Designing a minibinder for a beta/gamma crystallin protein

The target is a beta/gamma crystallin 'Greek key' domain-containing protein from Pelobatoidea.

Target sequence: MSGIELFSERDFKGDSVSLDADTADLRLAGFDNYTKSMRITGDPWVVFAEVSYKGEFKAYKEGDYASIPSFENKISSVRVVKGGLSDPEITVYEHVNYGGRAVTLKKNAEDLRTYGFDKMISSHKVSRGGWILYENTHYQGNKMLALAGDQVPNYVPLGWNDKVSSIKLISALAANE

Starting binder sequence: QRRKIRISKELLARIANSPAARRFIRRVIRRRGRGGSSREYRALIFEFLEALNAELEAERAEQ

Modelled complex:
């Protein structure tokens, strides 16, 4: 059973809310910018500094986080990486609606020219893991998060059509060691 | 005062599919900082969420 529990004070004290699904707006839970510690059970979670999965983000594995040094009082939305980070897989498509040629990636791709796919992607599906798509090669420039279960049929209204040059696996922090 | 609340996928869906719930929450959020405290804002949200959870529990018991 995967979940994240947010606490208003360090060391798992104060008010708390437990969540079992993606939550776009922690204001709905009274917990926007209010978290100083957290517990993650099961699958990893990604926390975001802005509502609607926007802004700075960081991924955390299962564990107990008595403090959150870089995200204390900053969490506004959260997403679960369903199925965890193992066996990652993303399929990217040349055209909208999953059309045209497709490339399936299971590891980092620092330069999509290697796959003949630089600045060609118009849609994607993520079957497993967490991925970051970058505007420039070598994981540089603007970035977009893609997590297991995502199906993005059309990059045009997102402003991402034909812009991706590299794709990187997300890495997650652990509570201890 | 220390509060603990569970927010399930089902609870989130109930809010998303209820215009009245969304209007209430937006109104409470907008009042935050208008001379009122963050403590009051949270108390209203938590009470509302607890009531919705009770409705969901009652519906499951009828199955």
């Amino acid at each position: 059973m995967s979940g994240i529990e947010l606490f208003s004070e360090r060391d798992f004290k104060g008010d708390s809310v437990s969540l079992d699904a993606d939550t776009a707006d922690l204001r709905l839970a009274g917990f926007d910018n209010y978290t100083k510690s957290m517990r993650i059970t099961g699958d990893p979670w990604v926390v975001f500094a802005e509502v609607s999965y926007k802004g700075e983000f960081k991924a955390y594995k299962e564990g107990d986080y008595a403090s959150i040094p870089s995200f204390e009082n900053k969490i506004s939305s959260v997403r679960v990486v369903k199925g965890g980070l193992s066996d990652p897989e993303i399929t990217v498509y040349e055209h909208v609606n999953y059309g045209g040629r497709a490339v399936t990636l299971k590891k980092n791709a620092e330069d999509l020219r290697t796959y003949g796919f630089d600045k060609m992607i118009s849609s994607h599906k993520v079957s497993r893991g967490g991925w970051i798509l970058y505007e420039n090669t070598h994981y540089q420039g603007n970035k977009m998060l893609a997590l297991a279960g995502d199906q993005v049929p059309n990059y045009v209204p997102l402003g991402w059509n034909d812009k991706v040059s590299s794709i990187k696996l997300i890495s997650a922090l652990a509570a201890n060691e | 005062q220390r509060r603990k609340i569970r927010i399930s996928k089902e609870l989130l869906a109930r809010i998303a599919n209820s215009p009245a719930a969304r209007r209430f929450i937006r109104r409470v959020i907008r009042r935050r900082g208008r001379g009122g405290s963050s403590r009051e804002y949270r108390a209203l949200i938590f009470e509302f969420l607890e009531a919705l959870n009770a409705e969901l529990e009652a519906e499951r018991a009828e199955q």

All structures and binding outcomes here are computed by a model, and none is measured in the laboratory.

The first design carries Q1K and ranks far lower than the start. Binder Gln1, at the tip of the opening loop, only grazes target Asp15. Lysine might seem a good partner for an aspartate, yet the model cannot place this variant reliably, and so faint a contact does not explain why. The start remains the best design so far.

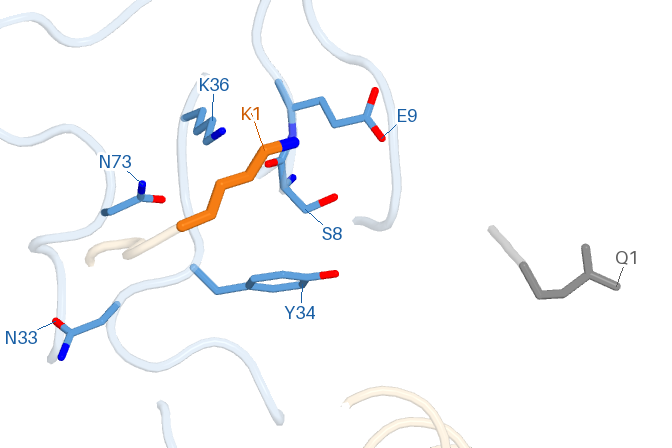
Q1K laid onto the earlier pose, with the old side chain in gray, the new one in orange and target residues including Glu9, Asn33 and Tyr34 in blue. In every panel, a dashed line is a polar contact in that particular model; a bond that most other predictions lack is treated as absent in the text.

With K4H, predicted affinity is higher. Lys4, in the binder's strand, lightly brushes target Glu5 and Ser16. Histidine hydrogen-bonds to both and to target Ser18, and rests against Glu5 and Ser18. Its compact ring can donate and accept hydrogen bonds, which probably suits this polar patch better than a flexible lysine does. This becomes the best design so far.

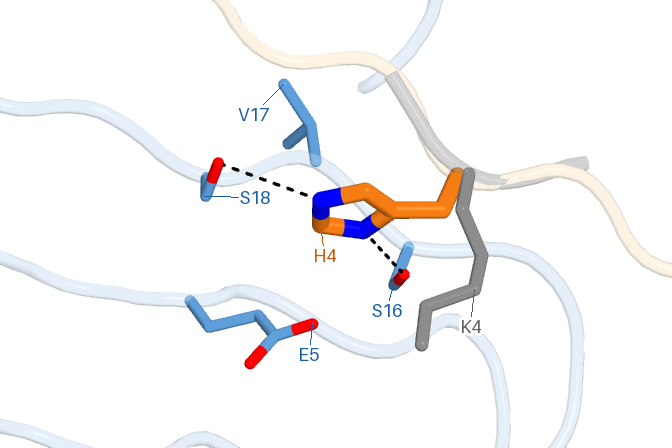
K4H beside target Glu5, Ser16, Val17 and Ser18.

Adding R2Y+I5L makes the binder far less likely to bind, by the model. Binder Arg2 lies against target Gly14, while the backbone of binder Ile5 pairs with target Ser16 and Ser18, as strands do in a sheet. The variant has no dependable predicted placement. Leucine lacks the beta branching that inclines isoleucine toward strands, but its effect cannot be separated from that of the tyrosine in the loop. Neither edit is kept.

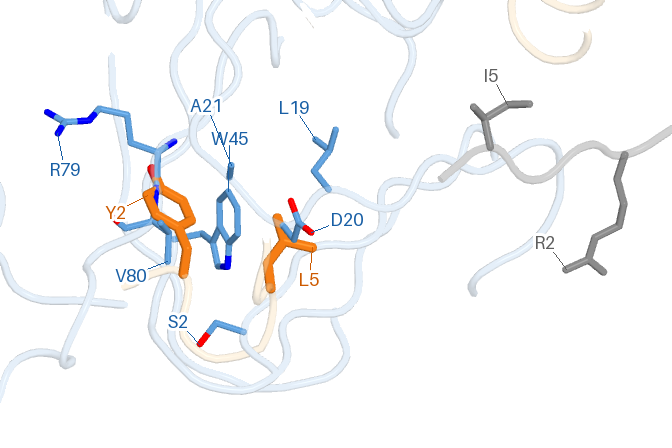
R2Y+I5L laid onto the earlier pose, with target residues including Leu19, Asp20 and Trp45.

The design with I25V+F46I ranks far lower than the best design so far. In the binder's second helix, Val25 still meets target Leu28, as isoleucine does. In the third helix, Phe46 sits against target Asp15 and Phe31, whereas Ile46 holds no lasting contact. Binder Ile5 gains contact with target Val17. The lost aromatic ring is the likelier cause of the drop, though the edits come together, and both are discarded.

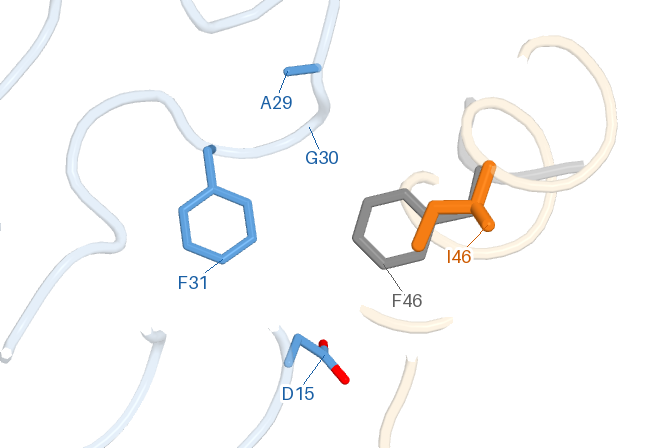
F46I with target Asp15, Ala29, Gly30 and Phe31.

S8K lowers predicted affinity. Ser8, in the loop after the binder's strand, just reaches target Asp20. Lysine lies more fully against that residue but forms no salt bridge, despite its opposite charge. The added contact does not account for the decline, and serine stays.

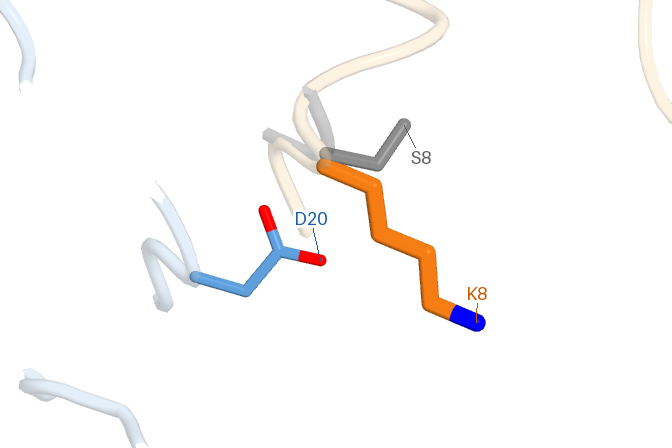
S8K next to target Asp20.

For F46L, predicted affinity is far lower. The original ring contacts target Asp15 and Phe31, and with leucine the model finds no convincing arrangement of the complex. This single edit suggests that being hydrophobic is not enough at binder position 46. The reach and flat face of phenylalanine probably matter, which also fits the earlier isoleucine result. Phe46 is retained.

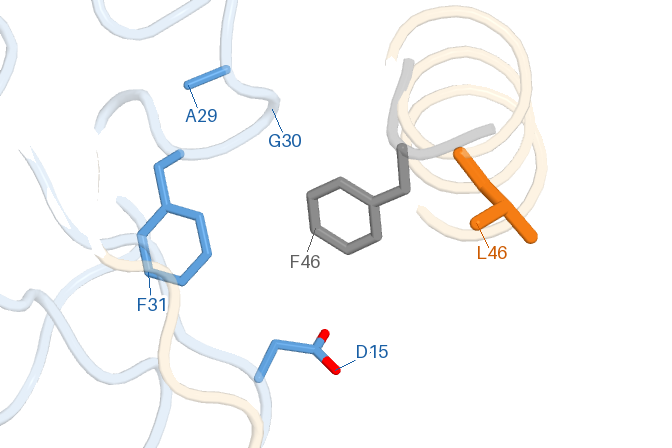
F46L laid onto the earlier pose, near target Asp15, Ala29, Gly30 and Phe31.

The K9Y design ranks far lower. Lys9, in the binder's first helix, makes a backbone hydrogen bond to target Asp20 and leans on target Ala21. It is also near target Lys82, so removing its charge could ease a repulsion, but the tyrosine variant cannot be positioned with confidence. A bulky ring may fit poorly here, and the edit is dropped.

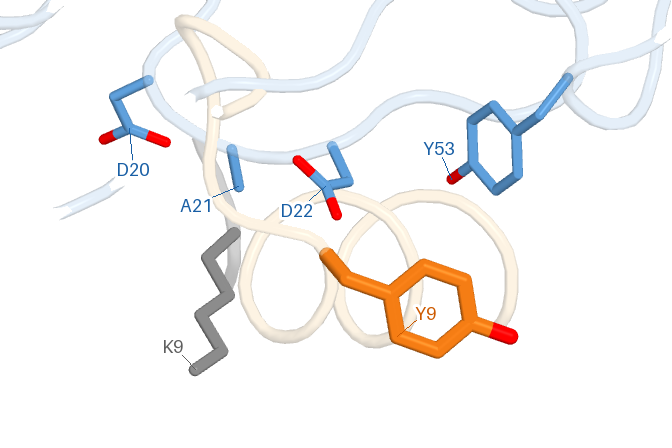
K9Y laid onto the earlier pose, with target Asp20, Ala21, Asp22 and Tyr53.

By the model, R3W+R32Q is much less likely to bind. Arg3, in the binder's strand, makes backbone hydrogen bonds with target Asp15 and Ser16, while Arg32 in the second helix only skims target Asp32. The variant's placement is uncertain. Tryptophan may disturb the strand pairing, or losing positive charge may weaken attraction to this acidic surface. Both arginines stay.

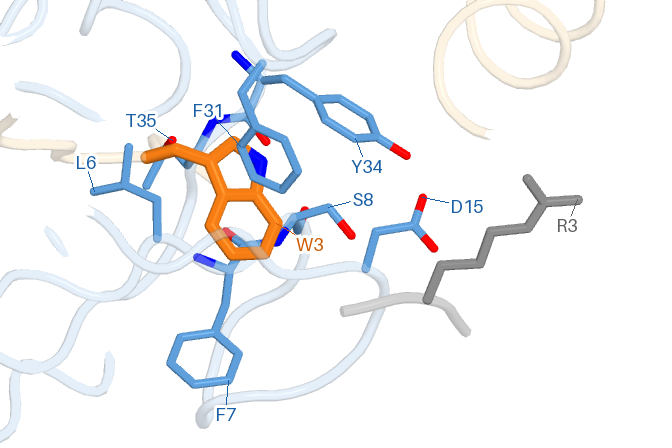
R3W laid onto the earlier pose, among target residues including Asp15, Phe31 and Tyr34.

The R34Q design ranks higher. Neither arginine nor glutamine at this position in the binder's second helix keeps in touch with the target, so the contacts leave the gain unexplained. The best design so far now carries K4H+R34Q.

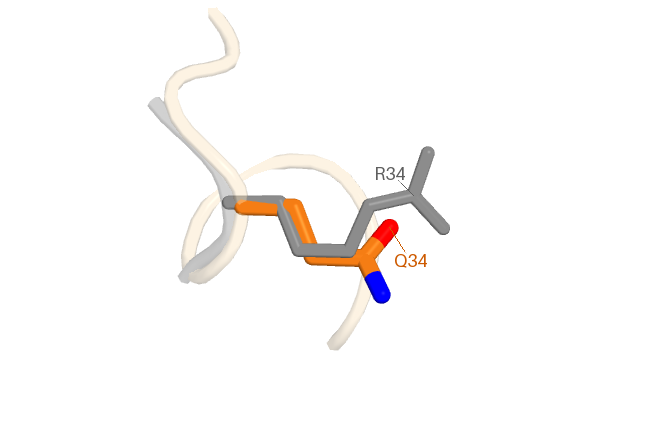
R34Q, with no target residue close enough to be drawn.

Predicted affinity is lower with I25L+I29T. In the binder's second helix, Leu25 preserves the contact with target Leu28, but Thr29 scarcely reaches target Arg27, against which Ile29 rests. Binder Tyr41 also loses its hydrogen bond to the Arg27 backbone, and binder Phe46 its contact with target Asp15. New contacts from binder His4, Ile5 and Leu12 to target Ser18, Val17 and Thr23, respectively, do not compensate. The smaller, polar threonine may unsettle the helices, although it is not tested alone. The pair is set aside.

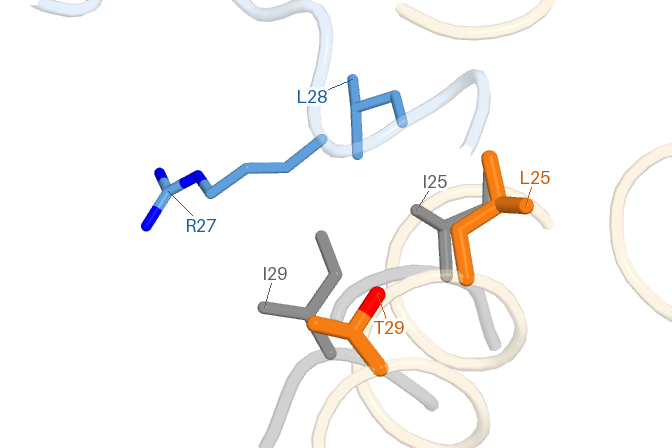
I25L+I29T with target Arg27 and Leu28.

L12M ranks lower than the best design so far. Leu12, in the binder's first helix, brushes target Asp22 and Thr23, whereas methionine brushes target Leu28. Such marginal contacts offer no clear explanation, and leucine is kept.

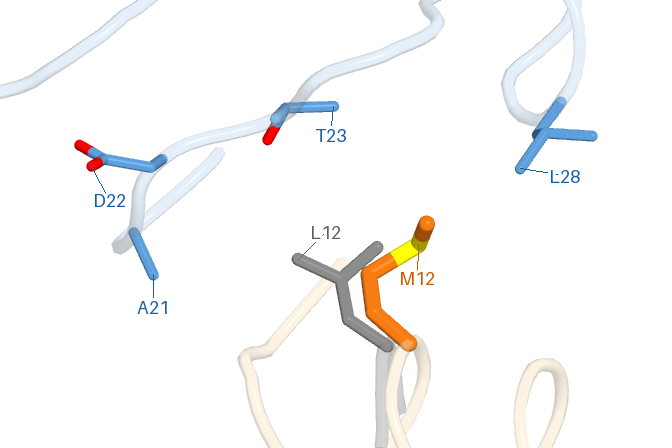
L12M near target Ala21, Asp22, Thr23 and Leu28.

With L49Q, the model finds binding far less likely. Leu49, in the binder's third helix, covers target Ala29, and the glutamine variant has no trustworthy predicted pose. A polar amide is probably a poor partner for alanine's methyl group, and it could also disturb the binder's own hydrophobic packing. Leu49 stays.

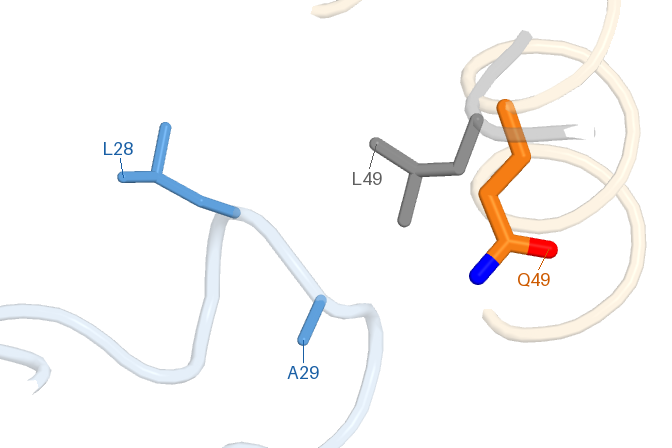
L49Q laid onto the earlier pose, beside target Leu28 and Ala29.

H4T leaves predicted affinity about the same. In the best design so far, binder His4 hydrogen-bonds to target Glu5 and Ser16 and lies against Glu5. Threonine keeps only the bond to Ser16. The Glu5 contacts thus appear dispensable, and the bond to Ser16, which lysine lacks, may be what counts. His4 remains in place.

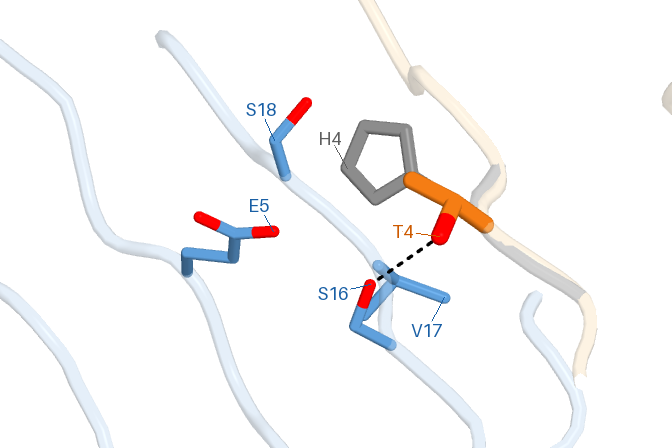
H4T with target Glu5, Ser16, Val17 and Ser18.

The design carrying Q1Y ranks lower. At the binder's first position, tyrosine makes only glancing contact with target Asp15, just as glutamine does. Nothing in these contacts explains the difference, and Gln1 is kept.

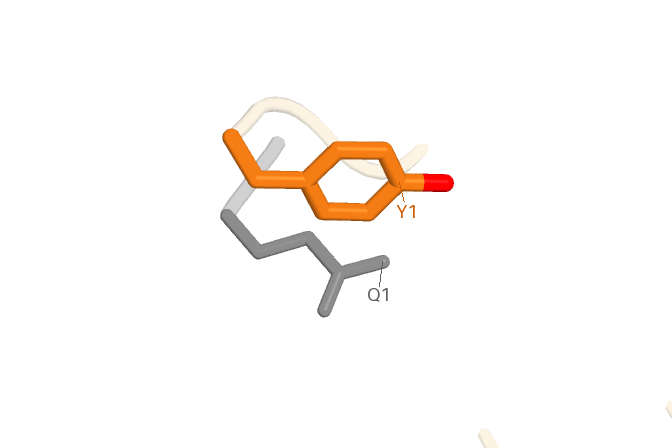
Q1Y, with no target residue near enough to be shown.

R2P+I7V raises predicted affinity. In the binder's opening loop, Pro2 stays against target Gly14 but gives up the salt bridge that Arg2 makes at this stage with target Glu9. In the strand, Val7 keeps the backbone pairing with target Ser18 and the contacts with target Val17 and Leu19, though it no longer reaches Ala29. Binder Phe46 gains contact with target Gly30, and binder His4 lets go of target Glu5. Proline may stiffen the loop, and valine may let the strand settle better while preserving beta branching, but neither can be credited alone. Both edits are carried forward.

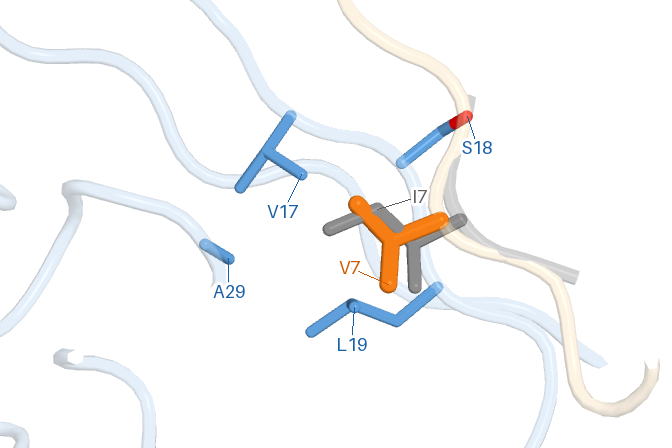
I7V with target Val17, Ser18, Leu19 and Ala29.

The I45V+F46V design ranks lower than this new best. In the binder's third helix, Ile45 spans target Ala29 and Gly30, whereas Val45 reaches only Ala29. Val46 keeps none of the contacts that Phe46 makes with target Asp15, Gly30 and Phe31. The shorter side chains probably leave this surface poorly covered, and neither is adopted.

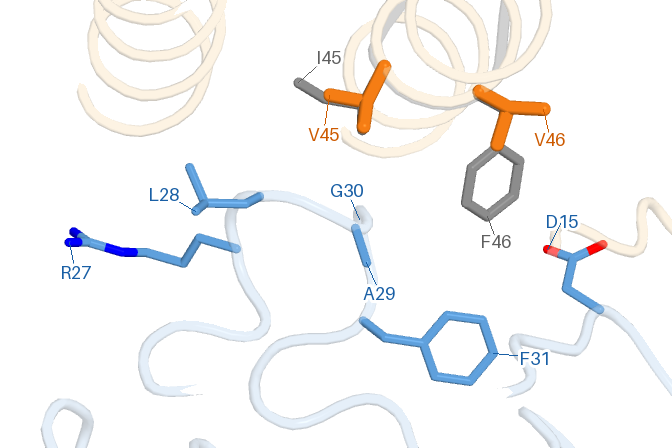
I45V+F46V with target residues including Asp15, Ala29, Gly30 and Phe31.

The best design overall carries R2P+K4H+I7V+R34Q. It ranks far higher than the start, and its interface is predicted with confidence.

Final binder sequence: QPRHIRVSKELLARIANSPAARRFIRRVIRRRGQGGSSREYRALIFEFLEALNAELEAERAEQ

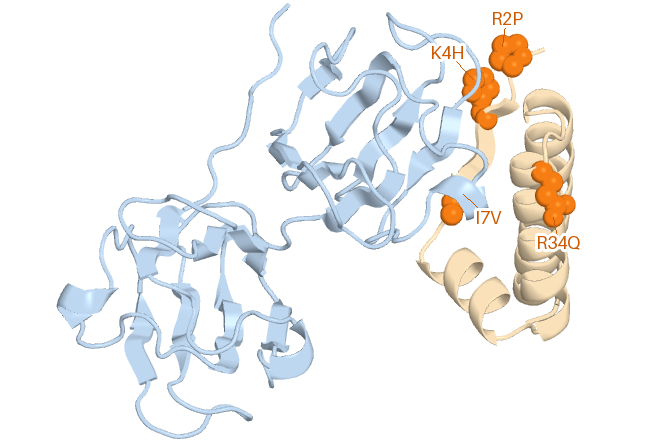
The final complex, with the target in pale blue, the binder in pale orange and the side chains changed by R2P+K4H+I7V+R34Q as orange spheres.

The predictions favor a binder that pairs a strand with the target and lays helices over the neighboring surface. The backbones of binder Arg3, Ile5 and Val7 pair with target Ser16 and Ser18, and binder Lys9 extends the hydrogen bonding to target Asp20. Position 4 does best with a compact polar side chain, histidine or threonine, that bonds to target Ser16. Position 7 suits a beta-branched hydrophobic residue against target Val17 and Leu19, with valine favored in company with Pro2. Binder Gln34 is preferred to arginine without any steady contact.

On the binder's helices, the predictions favor full-sized hydrophobic side chains: Ile25 on target Leu28, Ile29 on target Arg27, Ile45 and Leu49 on target Ala29, and the ring of Phe46 on target Asp15, Gly30 and Phe31. Binder Tyr41 and Arg42, which are never edited, add hydrogen bonds to the target backbone at Arg27 and Gly30. By the model, the changes to avoid are an aliphatic residue at 46, glutamine at 49, tyrosine at 9, lysine at 8, methionine at 12, and lysine or tyrosine at 1. Aromatic residues at 2 and 3 and threonine at 29 also call for caution, though each is tested only alongside another edit.